SycN from Betaproteobacteria is a type III secretion chaperone, one of the small proteins that help bacteria handle secreted partners. The sequence here may be just one domain of it. The binder is a 94-residue helical minibinder.

Target sequence: MTPMIASTLEEFGRSIGMDALATDATGTLSLRLGRERRLSFHASNTGVLLMLSAPLAAGNQLETKCRALTLCRLSQGWHLPVRAGLTSDGHLVFTTQLEAREFRLHVLEQACELLGHLHDQIHFQG

Starting binder sequence: DVEEEIIEKMEEHLEENFPDFSEDFLDIAEQVFIIFSDGGVFDDEEVEKVLSYFIKEIKPLPPDYDGSKEELAEFILDAFLKALYKLFVEDEED

This is the structural model for those sequences.
């Protein structure tokens, strides 16, 4: 883990009231956010894959999954490229790749806000 | 024309691995791949990995499948989204 990534994780931990946030030996860090969301960091020498997962609600799962893919299209114009996925347990994931040089607290906070917004959008039935 | 190359590769893999699948399955799989290709830039290795994972996730439909096109689409979409997740986590562990 580069010194910049380690420093940013430490700052992020302080901002959310958690000491000594660090990845494990594989470069992974996973945090529970509230009852159902999980924020995951997958660090490498080139950057950090940021993932926010949540379980799918029971009804309308087809529409929700289609909306998740549609929300990630480049035509949506988000300030970061985002991608959708589904865990083997059926949790919906939104993810973005952050470059190591860009992995600073304000960028991380904005990325977390974006991924959270995408989860909020798919639960808001239009 | 990266999106067209991705679609061609996906079609080749589907025809090779699922030659008995219906035109509805192929049409729906193609639509899902079009949505996916617009979501980002993928190199040839990533495309091959996603297709490999998708083939492992997709299962033969029962011979008496009675579901709607919408249910078939969800079946395909689940497999594809799970394949994408595996690409994300498998690449990080390499």
């Amino acid at each position: 883990m580069t010194p910049m990534i380690a420093s940013t994780l430490e700052e992020f931990g302080r901002s959310i009231g958690m000491d000594a946030l660090a990845t494990d030996a594989t470069g992974t860090l996973s945090l529970r956010l509230g009852r159902e969301r999980r924020l995951s960091f997958h660090a490498s020498n080139t950057g950090v894959l940021l993932m926010l997962s949540a379980p799918l609600a029971a009804g309308n799962q087809l529409e929700t999954k289609c909306r998740a893919l549609t929300l990630c299209r480049l035509s949506q114009g988000w300030h970061l490229p985002v991608r959708a996925g589904l865990t083997s347990d059926g949790h919906l994931v939104f993810t973005t790749q952050l470059e190591a040089r860009e992995f600073r607290l304000h960028v991380l906070e904005q990325a977390c806000e974006l991924l959270g917004h995408l989860h909020d959008q798919i639960h808001f039935q239009g | 024309d990266v999106e067209e190359e991705i679609i061609e590769k996906m079609e080749e893999h589907l025809e090779e691995n699922f030659p008995d699948f219906s035109e509805d399955f192929l049409d729906i799989a193609e639509q899902v791949f079009i949505i996916f290709s617009d979501g980002g830039v993928f190199d040839d290795e990533e495309v091959e990995k996603v297709l490999s994972y998708f083939i492992k996730e997709i299962k033969p439909l029962p011979p008496d499948y009675d579901g709607s096109k919408e249910e078939l689409a969800e079946f395909i979409l689940d497999a594809f989204l799970k394949a994408l997740y595996k690409l994300f986590v498998e690449d990080e562990e390499d």

The site combines a target helix, with L62, K65, L69 and R73 on show, and neighbouring strands that offer M51, R83, L86, V93 and T95. So it is greasy ground dotted with positive charge. The starting binder covers it mostly with its helix 4: L81 sits on K65, L69 and L86, while E74 and D78 pair their negative charges with K65. Helix 2 and the loop after it reach R73 and R83.

Everything below, structures and effects alike, comes from computer prediction judged at the binding interface, not from lab measurement. Each variant is compared with the working design, meaning the best one so far.

### Variant 1: position 39

The mutation is G to S at position 39, near the end of binder helix 2. The glycine, with no side chain to offer, only grazes target residues around R73 and R83.

Once the serine is introduced, the binder becomes a tighter binder, by prediction, and it is now the working design. S39 rests against R73. Elsewhere, binder D38 loses its salt bridge with R73, while binder E46 gains one with R83. A likely reason is that serine adds a small polar contact where glycine had almost nothing.

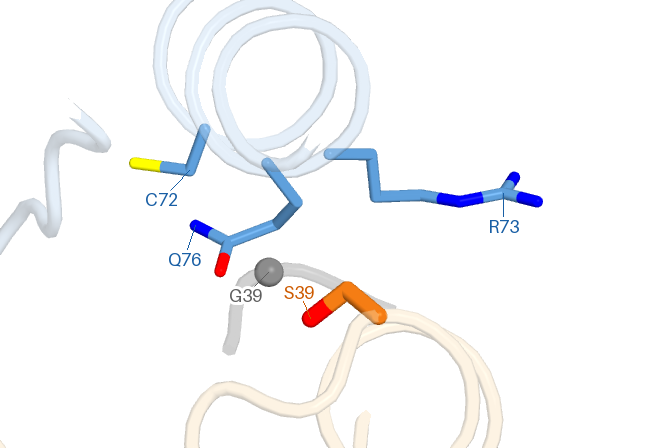
G to S at position 39, old side chain gray and new one orange, with target residues C72, R73 and Q76 in blue. In every panel, a dashed line is a polar contact in that particular model; only those that persist from model to model count as bonds in the text.

### Variant 2: positions 41, 78 and 82

Three mutations go in together: V to E at 41, D to I at 78 and K to F at 82. Loop residue V41 touches R83 and hydrogen-bonds to it through its backbone. On helix 4, D78 pairs with K65 and touches L86, and K82 lies on L86.

Note on this trio: predicted binding goes down, and by a lot. The working design stays. The model finds no placement it trusts, so there are no new contacts to read. Losing D78's charge opposite K65 may contribute, but the three can't be separated.

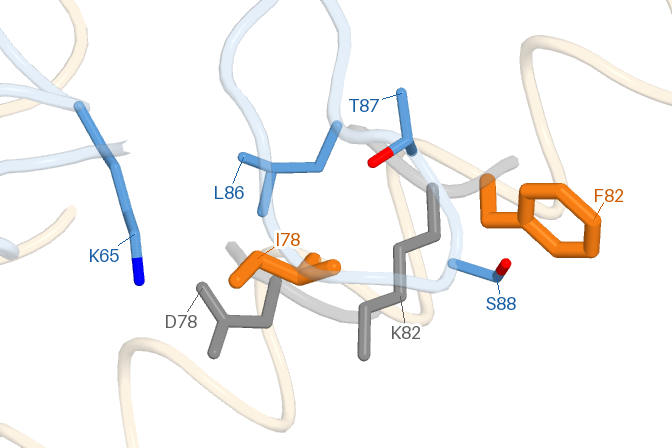
K to F at position 82 and D to I at position 78, laid onto the earlier design's pose, with target residues K65, L86, T87 and S88.

### Variant 3: positions 74, 82 and 85

This one combines E to Q at 74, K to Y at 82 and Y to D at 85, all on helix 4. E74 touches L62 and forms a salt bridge with K65, K82 covers L86, and Y85 sits among M51, L86, T87 and V93.

My guess is that this combination weakens binding severely, as the prediction has it, so the working design is unchanged. The predicted complex is too uncertain to show what the new residues touch. One plausible factor is aspartate's charge landing among greasy residues such as M51 and V93.

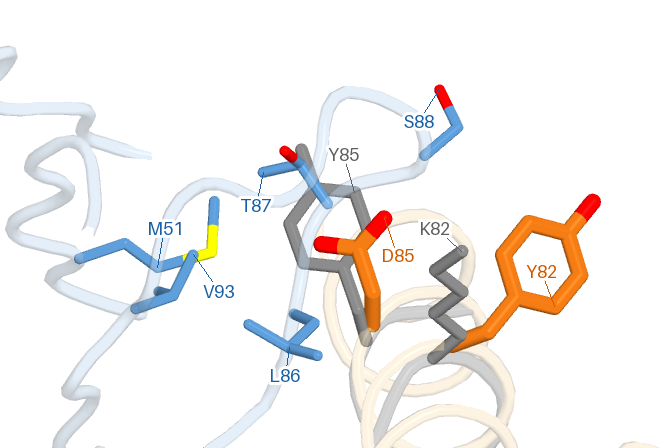
Y to D at position 85 and K to Y at position 82, laid onto the earlier design's pose, near M51, L86, T87, S88 and V93 of the target.

### Variant 4: positions 46, 82 and 90

Here the mutations are E to A at 46, K to L at 82 and E to R at 90. E46, on helix 3, holds the salt bridge with R83. K82 lies on L86, and E90, further along helix 4, has no lasting contact with the target.

With these three, the binder may well bind the target far less avidly, according to the model. None is kept. Again no reliable docking emerges, so the contacts can't explain the drop. Alanine's inability to pair with R83 is a reasonable suspect, no more.

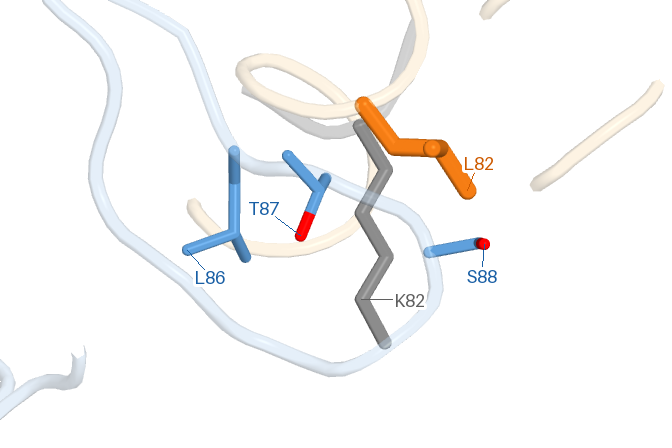
K to L at position 82, with target residues L86, T87 and S88.

### Variant 5: position 82

A single mutation this time: K to E at position 82. In the working design, the lysine lies along L86.

Assessed alone, it gives a binder that underperforms the running best by a wide margin in the predictions, so K82 stays. The model loses its grip on how the partners fit together. Perhaps the shorter, negatively charged glutamate covers greasy L86 less well than lysine's long carbon chain.

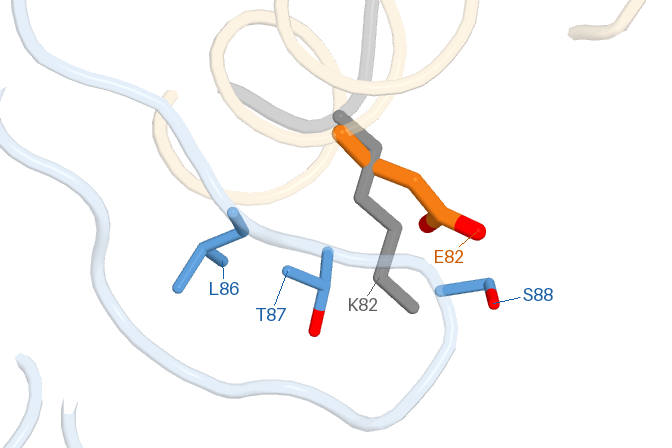
K to E at position 82, laid onto the earlier design's pose, facing target residues L86, T87 and S88.

### Variant 6: positions 81, 82 and 85

The mutations are L to V at 81, K to R at 82 and Y to F at 85. L81 is central to helix 4: it touches K65, L69, A84, G85 and L86, and shares a backbone-to-backbone hydrogen bond with L86. K82 also touches L86, and Y85 reaches M51, L86, T87 and V93.

The trio likely disfavors complex formation, strongly so in the modelling, and the working design carries on. No dependable interface is predicted. All three swaps look mild on paper. Valine's smaller size at the busy position 81 could matter most, but nothing here isolates it.

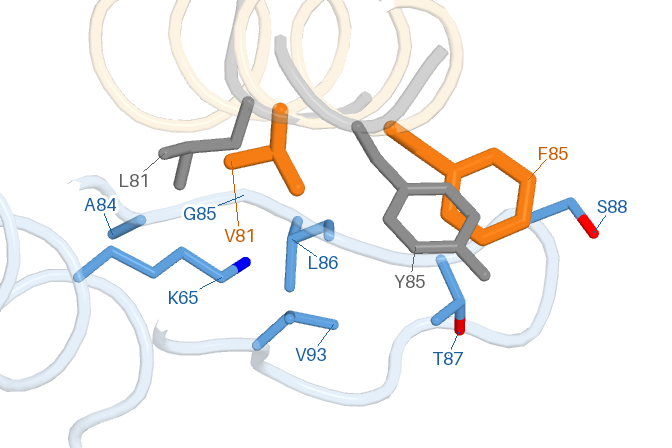
L to V at position 81 and Y to F at position 85, laid onto the earlier design's pose, with target residues K65, A84, G85, L86, T87, S88 and V93.

### Variant 7: positions 39, 78 and 81

Now S to R at 39, D to Y at 78 and L to T at 81. S39 touches R73, D78 pairs with K65 and rests on L86, and L81 fills the spot between K65, L69 and L86.

Once these are introduced, the binder becomes a much weaker binder, by prediction, and all three are dropped. The model can't settle on a bound arrangement. Placing a positive arginine near the target's own R73 may be part of the trouble.

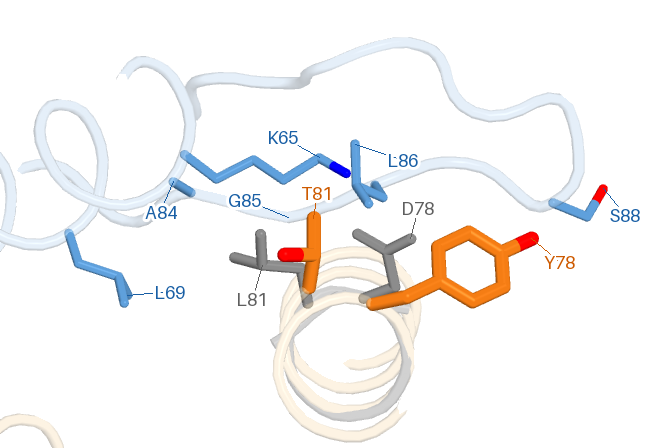
L to T at position 81 and D to Y at position 78, laid onto the earlier design's pose, near K65, L69, A84, G85, L86 and S88 of the target.

### Variant 8: position 74

Just one mutation, E to V at position 74 on helix 4. The glutamate touches L62 and forms a salt bridge with K65.

Note on this mutation: predicted binding goes down, clearly though not drastically, and E74 is retained. V74 still touches L62, and binder K82 picks up S88, but the salt bridge has gone. Valine can't answer K65's charge, which probably accounts for the loss.

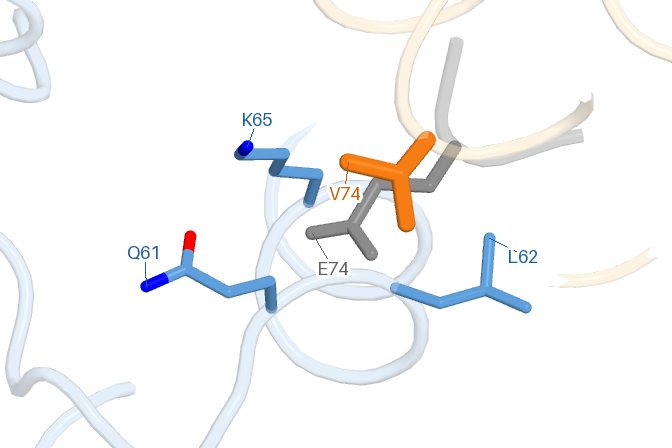
E to V at position 74, with target residues Q61, L62 and K65.

### Variant 9: position 81

L to T at position 81 now goes in by itself. The leucine touches K65, L69, A84, G85 and L86, alongside its backbone hydrogen bond with L86.

My guess is that this mutation alone weakens binding greatly, since that is what the model predicts. The leucine stays. There is no trustworthy pose to inspect. Threonine is smaller and more polar, so it likely makes a poor replacement against L69 and L86.

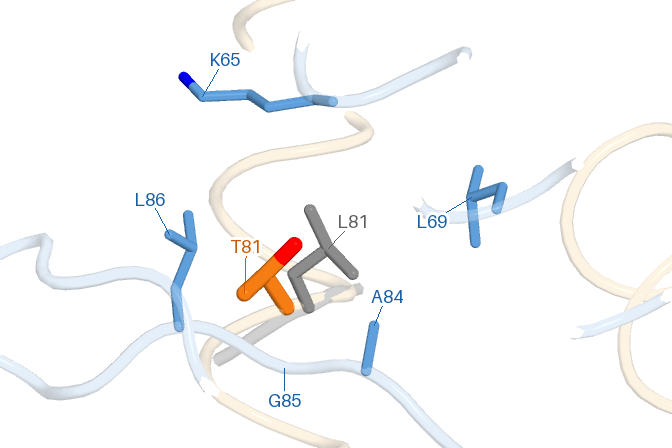
L to T at position 81, laid onto the earlier design's pose, with target residues K65, L69, A84, G85 and L86.

### Variant 10: position 81

Same position, different replacement: L to M at 81, starting from the same leucine contacts.

With this mutation, the binder may well bind the target just as before, in the model's estimate. It isn't adopted. M81 keeps K65, L69, G85, L86 and the backbone hydrogen bond, giving up only A84. Small contacts appear elsewhere, from binder V41 to Q76, F80 to L69 and K82 to S88. Methionine is greasy and about as large as leucine, which fits the flat result.

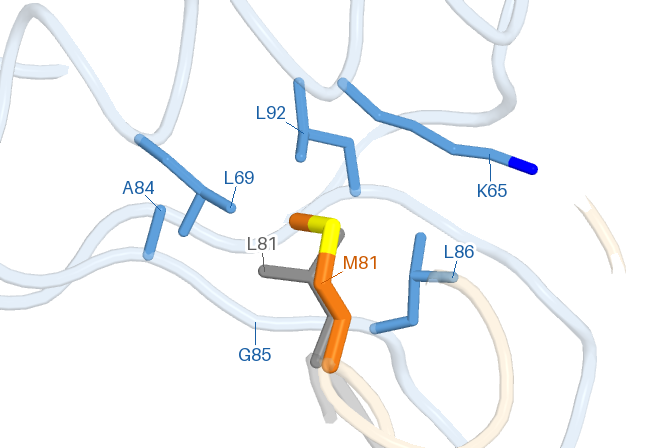
L to M at position 81, with target residues K65, L69, A84, G85, L86 and L92.

### Variant 11: positions 31, 85 and 92

Three mutations: Q to E at 31, Y to L at 85 and E to F at 92. Q31, on helix 2, and E92, near the end of helix 4, have no steady target contact. Y85 touches M51, L86, T87 and V93.

Assessed together, they give a binder that outperforms the running best in the predictions, and all three are carried forward. E31 still touches nothing steadily, and L85 keeps M51, T87 and V93 but lets go of L86. F92 gains H42, A43, S44, G47, V48, L49 and Q97. That new aromatic contact is the likeliest source of the gain, though the trio was never split.

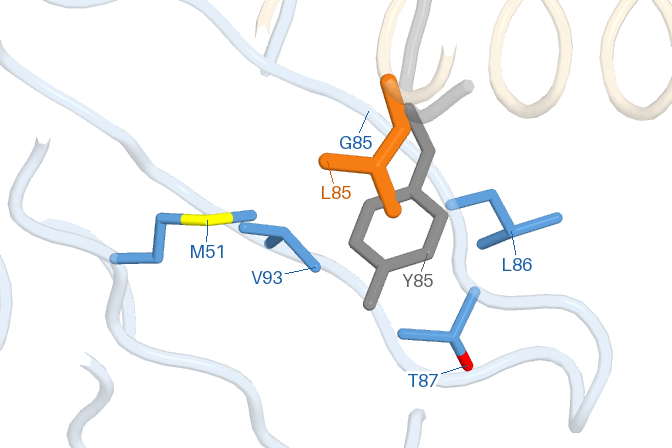
Y to L at position 85, with target residues M51, G85, L86, T87 and V93.

### Variant 12: position 81

L to M at position 81 returns, now on the updated working design, where L81 touches K65, L69, G85 and L86 and keeps its backbone bond.

The mutation likely leaves complex formation unaffected, again by prediction, and leucine remains. M81 holds K65, G85, L86 and the backbone hydrogen bond, but drops L69. The two greasy side chains seem interchangeable here too.

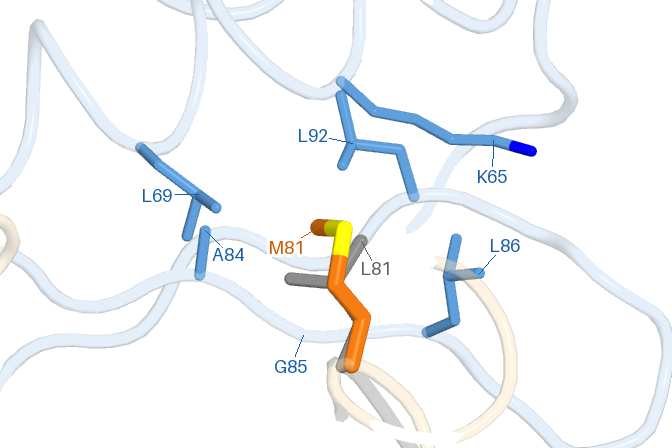
L to M at position 81 in the updated design, with target residues K65, L69, A84, G85, L86 and L92.

### Variant 13: positions 77, 85 and 88

The mutations are L to M at 77, L to P at 85 and F to K at 88. On helix 4, L77 touches K65, L85 touches M51, T87 and V93, and F88 touches R83 and T95.

Once they are introduced, the binder becomes a weaker binder, in the model's view, so none is kept. M77 widens its reach to L62 and C66, but P85 touches only G85, and binder V89 loses M51. K88 meets L49 and R83, and its positive charge beside R83 is a plausible penalty. Which mutation costs most is unknown.

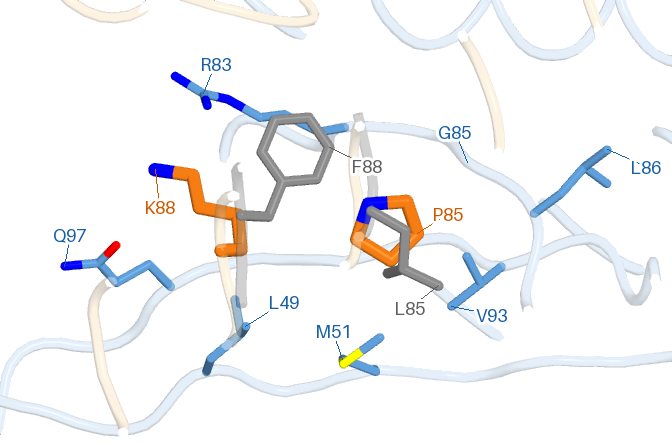
L to P at position 85 and F to K at position 88, with target residues L49, M51, R83, G85, L86, V93 and Q97.

### Variant 14: position 82

K to E at position 82 gets another test, alone, on the updated working design. The lysine still touches L86.

Note on this mutation: predicted binding goes down, plainly, though the drop isn't as extreme as in the earlier background. Lysine stays. E82 also touches L86, so the listed contacts don't explain the loss.

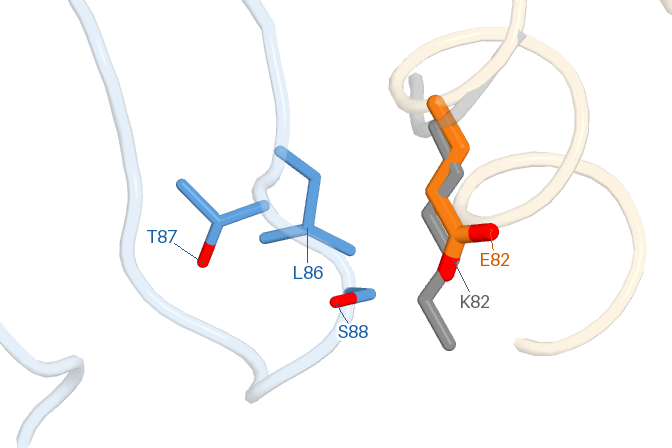
K to E at position 82 in the updated design, with target residues L86, T87 and S88.

### Variant 15: positions 21, 88 and 89

This set is F to L at 21, F to I at 88 and V to I at 89. Loop residue F21 has no steady target contact. F88 touches R83 and T95, and V89 touches M51.

My guess is that the set strengthens binding, as predicted, and it becomes the working design. L21 remains uninvolved, I88 trades T95 for L49 while keeping R83, and I89 stays on M51. Binder F36 now reaches L69, and V41 touches C72 and R83. Greasy isoleucines suit L49 and M51, though the credit can't be divided.

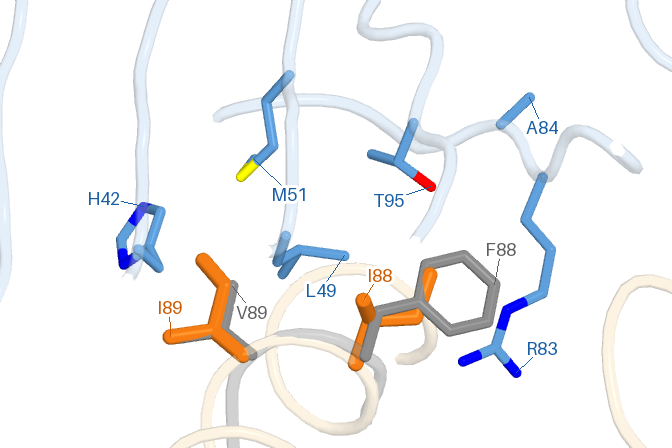
F to I at position 88 and V to I at position 89, with target residues H42, L49, M51, R83, A84 and T95.

### Variant 16: positions 34, 82 and 93

Last come I to L at 34, K to E at 82 and E to M at 93. I34 has no steady target contact, K82 now touches L86, T87 and S88, and E93 hydrogen-bonds to H42.

With these, the binder may well bind the target just as before, by the model's reckoning, so the working design stands. E82 keeps only L86, and M93 swaps the hydrogen bond for simple contact with H42. Binder E74 adds Q61, while V41 stops touching R83. Small gains and losses may cancel out.

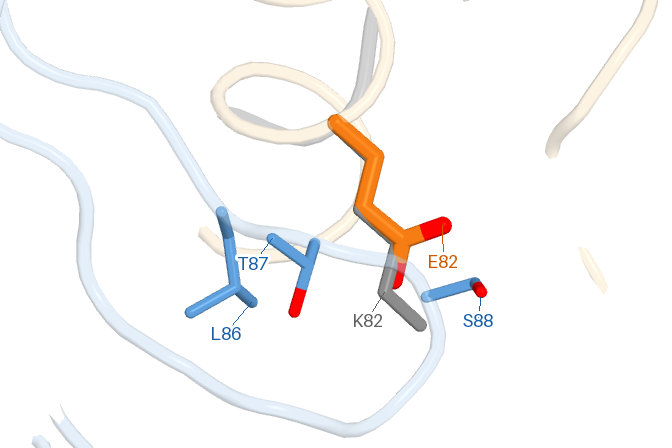
K to E at position 82, tested alongside other mutations, with target residues L86, T87 and S88.

### Where it ends up

The overall best is the design from variant 15, predicted to be far better than the start, with a confidently modelled interface.

Final binder sequence: DVEEEIIEKMEEHLEENFPDLSEDFLDIAEEVFIIFSDSGVFDDEEVEKVLSYFIKEIKPLPPDYDGSKEELAEFILDAFLKALLKLIIEDFED

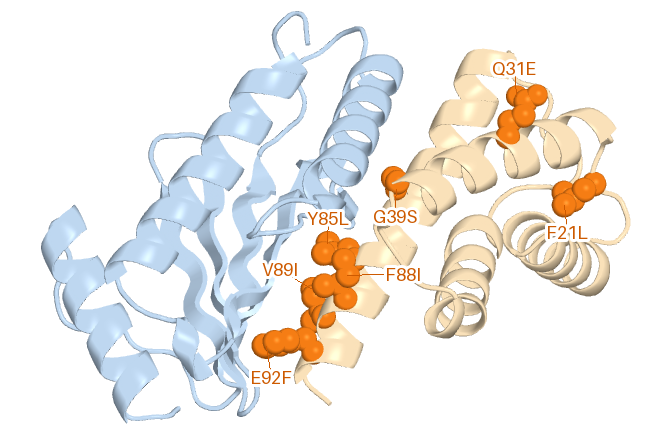
The whole final complex, target pale blue and binder pale orange, with side chains that differ from the start as orange spheres.

### What this target wants from a binder

The predictions favor a greasy helix edged with negative charge. Position 81 is the clearest case: leucine or methionine works against K65 and L86, while threonine alone fails badly. Position 74 wants glutamate for K65, since valine alone costs binding. D78 seems to do a similar job, but it was only ever changed in company.

Position 82 favors lysine over L86. Glutamate hurts in both solo tests, yet is neutral within the last set, so context matters. Near the end of helix 4, greasy residues at 85, 88 and 89 and an aromatic at 92 appear in the winning sets, though their individual shares are unproven. At 39, a small serine beats glycine beside R73.

As for what to avoid, the evidence is firmest against a small polar residue at 81 and loss of the negative charge at 74. Positive charge near R73 or R83, and charge or proline at 85, also look risky, but those were tested only in combination.